Client: The target is phenylphosphate carboxylase subunit delta from a Phycisphaerae bacterium.

Target sequence: MDHDTAARIRLLCLDVDGVMTDGRLQLDADGREAKSFHIHDGLGIKLWQATGRQVAVITGRSSKPVRDRCQELGITLLADGQEKKWPAWNNILAKAGVSAEASAMIGDDLPDLPLIQAAGVGIAVANAVPEVKDMADLVTTRAGGDGAIREAIQLILTQTGEWKSLVQSFTSDLAEVPQS

Starting minibinder: SDEEMARVEAFFEINYSNHQEQMAEARAKIGEASGEERERYRRRLEVLRAKFERFLAFVASVRAALRQ

The two are predicted to dock like this:
């Protein structure tokens, strides 16, 4: 019996620039960064976490917008300011209690190659460089910053049979209200 | 919806083409190369075949889930 690859995935690892964003650097006159995140990706991440799965963010840059976005989404596995992604990623796997085989990596550029190669599922965004697309198991139709993360999450959770019930919870969900 | 199904099928088509192209390229390189270089492409082809089988299983699983 072939293994259910999607059911095995317990950790989704993300790059920021070019994956959570479109890859543009937005710097103002004071050198402050602004980043544009897609709200569909945000809800996708929340739904992923609602299944008991984890998300990690690994980035070579360190910035307040990234830390604030991770906090907003409940992502505690953040490795920012990393010159070398490979050691940071292995530390993340250990913290998450997850093997590389049970992880997926979404990337766009050459620094992501070792992670995409070693993850159980390597995913390239539509705007990824050719080398990353060639290494990845899957290539999204949506670009980074334009719903690529949502696309990947939806496809995986559809394969596991979880997506439909998550969507249905929005139309039939009566809030459970512990009165305080 | 019809639009969601179309996006899913576009995803499958792009990835199916990518996998087929990568395997065809590896096979061509095996035919051209010799010695250690040929063996490197043979190992690459084994990896690509395993990825393709996993992709096909994923596609089948997603299609089955969408019909429920």

Consultant: All the structures and binding outcomes here are computed, and none is measured.

Client: What happens with F11Y, H19Y and V62Q together in the binder?

Consultant: In the first helix, F11 rests against the target's L138, T140, T141 and L155, while H19 hydrogen-bonds to the backbone of target D137. V62, in the second helix, touches target Q159. The variant ranks far worse and has no reliable bound pose. Extra polar groups at 11 and 62 may be costly to bury, but the replacements cannot be judged separately. The starting design remains the template, the best design so far, on which each variant is built.

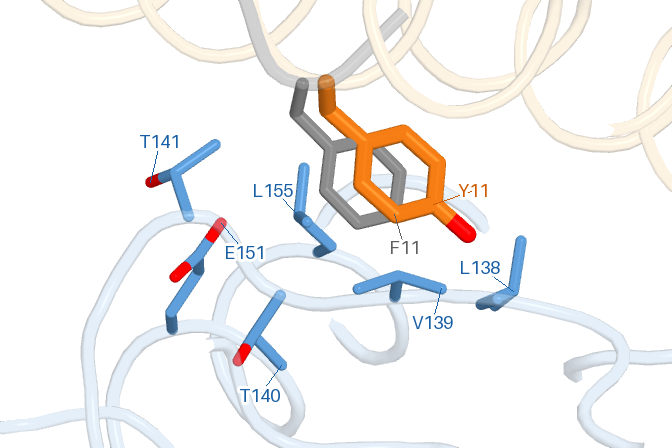
F11Y near target L138, T140, T141 and L155, with the old side chain gray, the new one orange and target residues blue. In every panel, a dashed line is a polar contact in that particular model; the text follows the consensus of the predictions, so the two can differ.

Client: How about V8P, A10V and H19A?

Consultant: All lie in the first helix. V8 contacts target L155, A10 grazes target T141, and H19 bonds to the D137 backbone. Predicted binding is greatly reduced, with no dependable placement on the target. Proline may disrupt the helix, and alanine cannot make histidine's hydrogen bond, though no single cause is isolated.

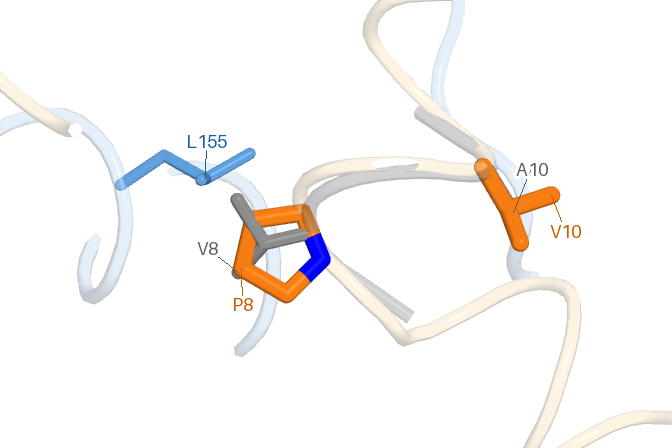
V8P and A10V, shown with target L155.

Client: What does K51M do alone?

Consultant: K51, in the second helix, hydrogen-bonds to the backbone of target M135. The replacement is predicted to diminish binding sharply, leaving the pose uncertain. Methionine has a similar reach but no charged amino group, so the bond, or a positive charge near the target's acidic D137, probably matters.

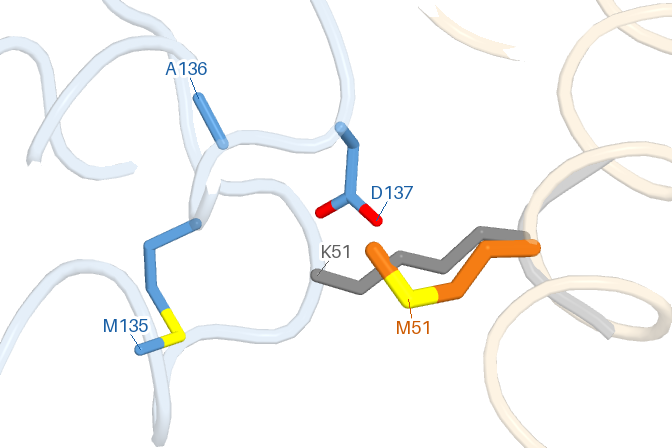
K51M beside target M135, A136 and D137.

Client: And E4P with F55M and Q68V?

Consultant: E4, early in the first helix, brushes target Q154. F55, in the second, leans on target L138, and the backbone of the terminal Q68 hydrogen-bonds to target K164. This combination ranks far worse. No trustworthy complex emerges, so the contacts cannot show which replacement is responsible.

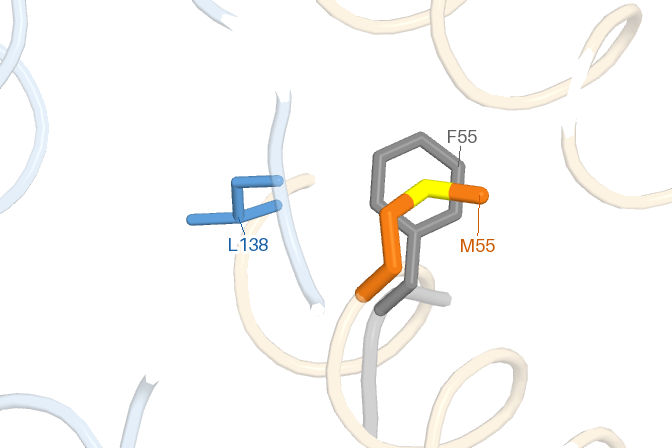
F55M next to target L138.

Client: What about Q22E?

Consultant: Q22, in the first helix, lies against target D134. Predicted binding is heavily reduced, and the binder has no clear docking position. Glutamate keeps nearly the same shape but brings a negative charge beside an aspartate, making repulsion the likely reason.

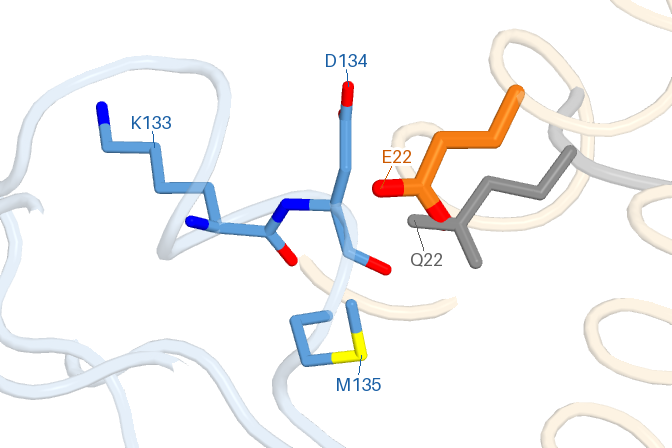
Q22E with target K133, D134 and M135.

Client: How does F55M fare by itself?

Consultant: Here the only change is to the ring that meets target L138. It is predicted to boost binding greatly, and this variant becomes the template. M55 still touches L138, and the binder's F58 now reaches it too, while binder V8 loses target L155 and binder F11 loses target T141. Flexible methionine plausibly lets the helices settle more closely around the leucine. The earlier setback with F55M therefore seems to stem from E4P, Q68V or the combination.

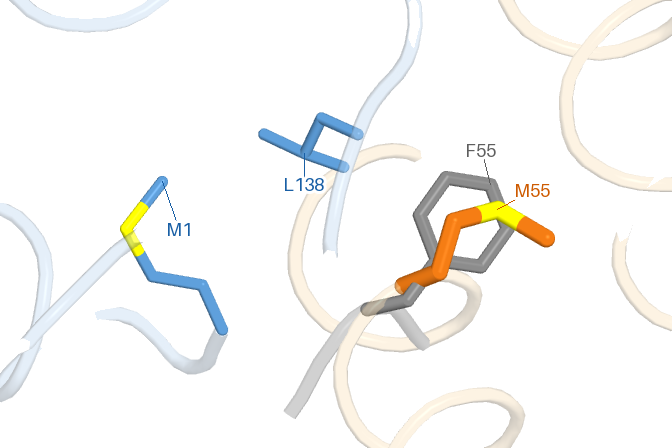
F55M with target M1 and L138.

Client: On that template, what does N15W do?

Consultant: N15, in the first helix, hydrogen-bonds to the backbone of V139 in a target loop. With tryptophan the design ranks far worse and lacks a convincing pose. The large ring probably cannot fit where the small amide meets that backbone.

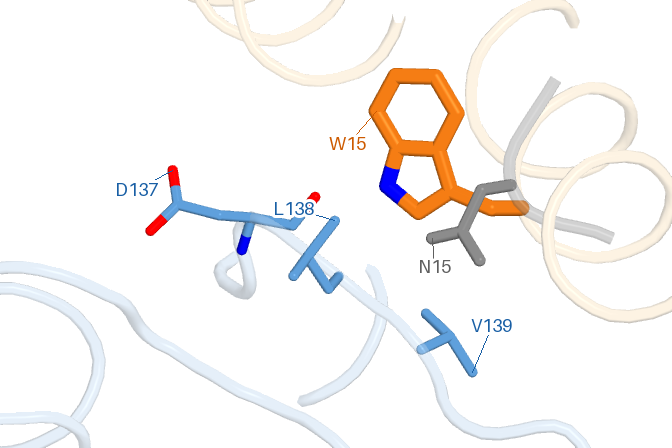
N15W beside target D137, L138 and V139.

Client: Suppose E4K, N15L and K51F are combined?

Consultant: E4 has only glancing contact with target Q154 and W163, while N15 and K51 bond to the target backbone at V139 and M135. Predicted binding is much reduced, with no reliable arrangement of the chains. Neither leucine nor phenylalanine can make those side-chain hydrogen bonds, a plausible cause, although E4K may contribute.

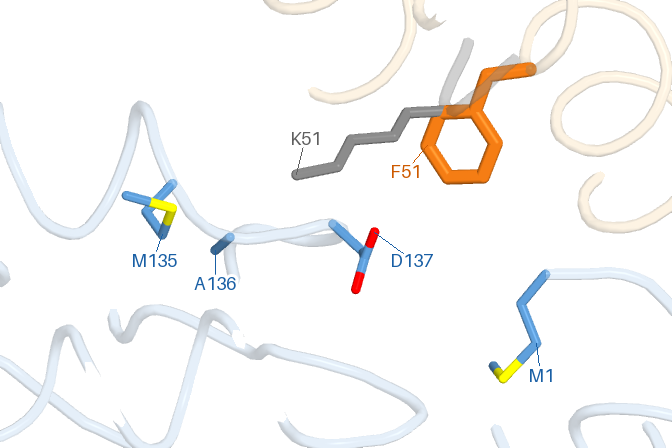
K51F with target M1, M135, A136 and D137.

Client: What about N15K, Q22V and K51R?

Consultant: These replace the same backbone-bonding residues, plus the glutamine against target D134. The set is predicted to diminish binding severely, and the pose is unresolved. Lysine and arginine can donate hydrogen bonds, but their reach and geometry differ from the originals. With everything changed at once, this does not establish whether arginine alone would be tolerated at 51.

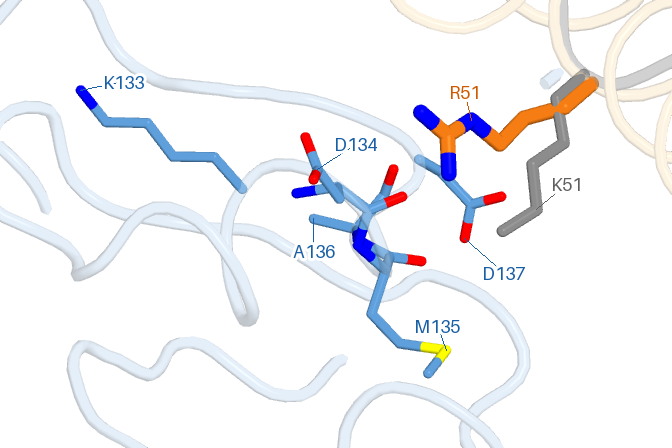
K51R alongside target K133 through D137.

Client: How does N15Y compare with the template?

Consultant: It exchanges the amide bonded to target V139 for a phenol ring, and it ranks far worse. No credible bound structure results. Tyrosine's hydroxyl probably sits too far out to recreate the bond.

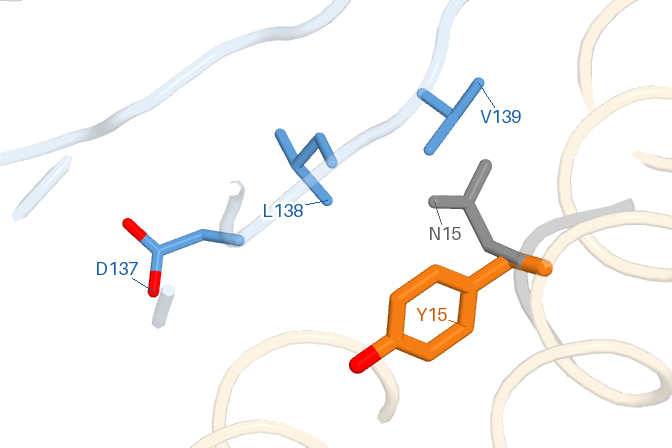
N15Y near target D137, L138 and V139.

Client: And N15H?

Consultant: Histidine offers a smaller, polar ring in place of the amide at the V139 backbone. Predicted binding is again greatly reduced, without a dependable pose. Across the replacements at 15, the likeliest reading is that the site needs asparagine's compact size and bonding geometry together.

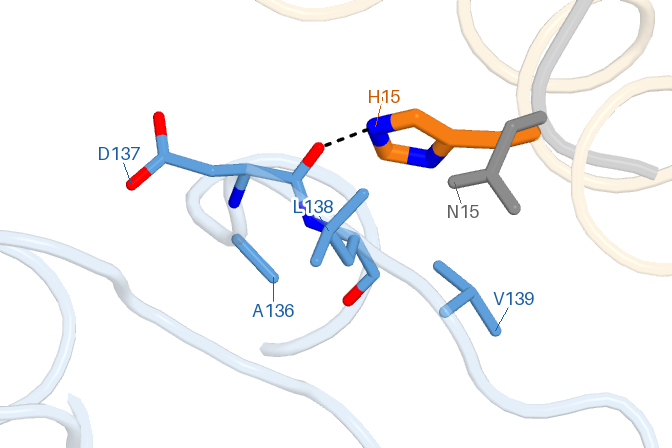
N15H with target A136 through V139.

Client: What does Q68D change?

Consultant: Q68 ends the binder, with its backbone bonded to target K164. Predicted binding is essentially unchanged, so the template keeps glutamine. D68 only skims K164, suggesting that this terminal bond contributes little and that the added negative charge finds no firm partner.

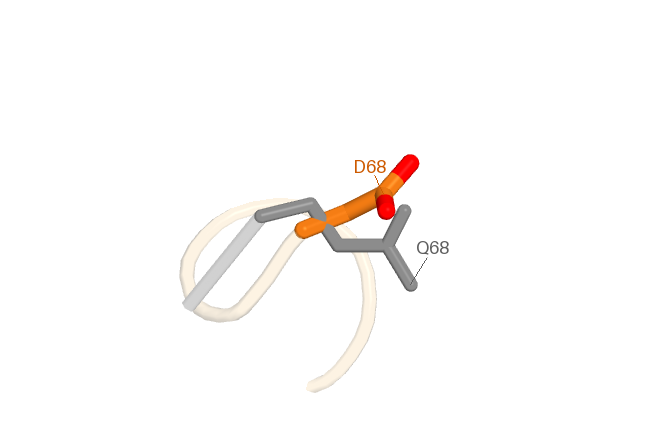
Q68D in close-up, with no target residue near enough to be drawn.

Client: What about M55T, F58Y and L66V?

Consultant: All are in the second helix. M55 touches target L138, and L66 touches target T158. F58 nestles among the target's M1, L138, L155, I156 and Q159, and also shares a backbone hydrogen bond with M1. The variant ranks far worse and cannot be placed reliably. Shorter, beta-branched side chains may leave gaps and weaken the helix, while tyrosine brings a hydroxyl into largely nonpolar surroundings. Their individual effects are unknown.

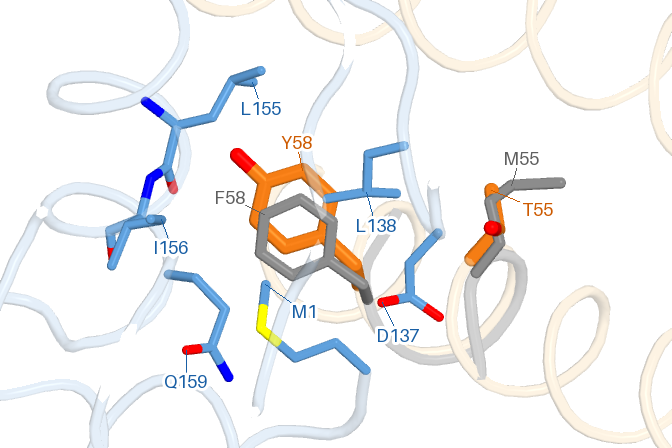
F58Y and M55T among target M1, D137, L138, L155, I156 and Q159.

Client: What happens with E21R?

Consultant: E21, in the first helix, has no persistent contact with the target. Predicted binding is improved, and arginine is carried into the template. R21 forms a salt bridge with target D134. Reversing the charge probably suits this acidic spot, consistent with the poor result for glutamate at neighboring position 22.

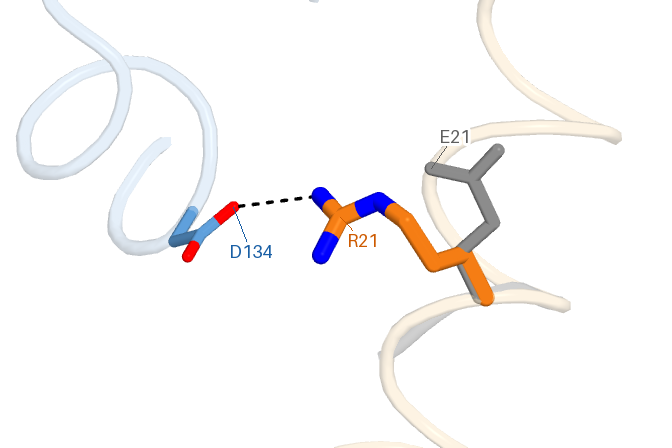
E21R with target D134.

Client: And I14V?

Consultant: I14, in the first helix, touches target V139 and T141. The variant ranks about the same, so isoleucine stays. V14 keeps V139 but no longer reaches T141, which suggests that the contact made by the extra carbon is dispensable.

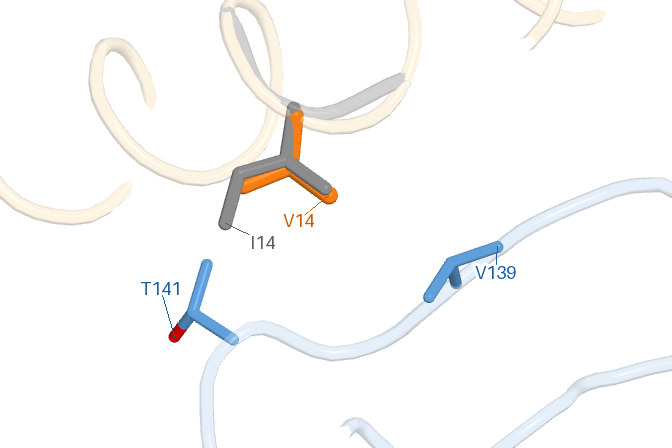
I14V beside target V139 and T141.

Client: How do H19F, Q22L and R49Q do together?

Consultant: H19 bonds to the backbone of target D137, Q22 lies against target D134, and R49, in the second helix, makes no lasting target contact. The combination is predicted to boost binding and becomes the template. F19 now rests against D137 and L22 against D134, while Q49 stays out of contact. The binder's N15, K51 and V62 gain close contact with target V139, D137 and T158, respectively. Binder I14 loses V139, and binder N18 loses a hydrogen bond to the backbone of target K133. A closer fit may outweigh the lost bonds, but no replacement can take individual credit.

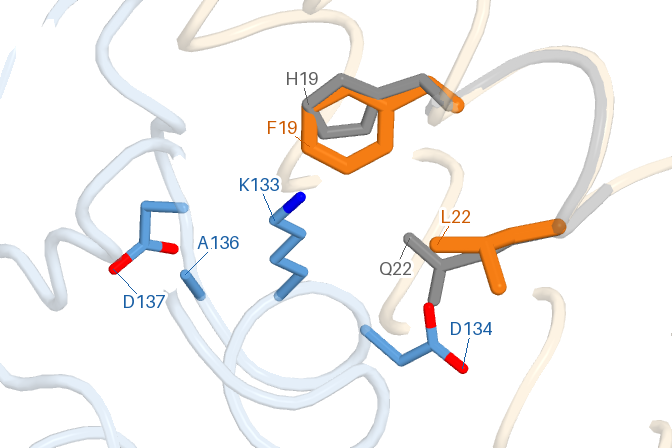
Q22L and H19F with target K133, D134, A136 and D137.

Client: Which design is best overall?

Consultant: This latest template, carrying H19F, E21R, Q22L, R49Q and F55M. It ranks far better than the start, and its interface is predicted with confidence.

Final minibinder: SDEEMARVEAFFEINYSNFQRLMAEARAKIGEASGEERERYRRRLEVLQAKFERMLAFVASVRAALRQ

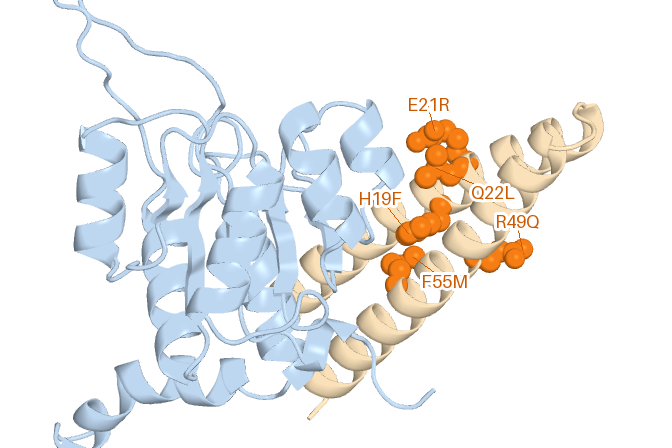
The whole final complex, with the target pale blue, the binder pale orange and side chains that differ from the start as orange spheres.

Client: What does this target want from a binder?

Consultant: The predictions favor a nonpolar center around the target's L138 and L155. The binder's F11 and F58 contact both, and flexible methionine at 55 is strongly preferred to phenylalanine beside L138. Farther along, binder S61, V62, A65 and L66 cover target T158 and Q159, though none is tested alone.

Beside that center, the predictions favor precise hydrogen bonds to the target backbone, from asparagine at 15 to V139 and from lysine at 51 to M135. They also favor positive charge facing the target's aspartates: in the final model, binder R21 pairs with D134, and binder K51 and R54 pair with D137. Phenylalanine at 19 and leucine at 22 fit against these aspartates, with support only as part of a combination. Position 14 tolerates valine, and 68 tolerates aspartate.

The predictions argue against rings at 15, removing the amino group at 51, and placing an acidic side chain at 22, next to the target's D134.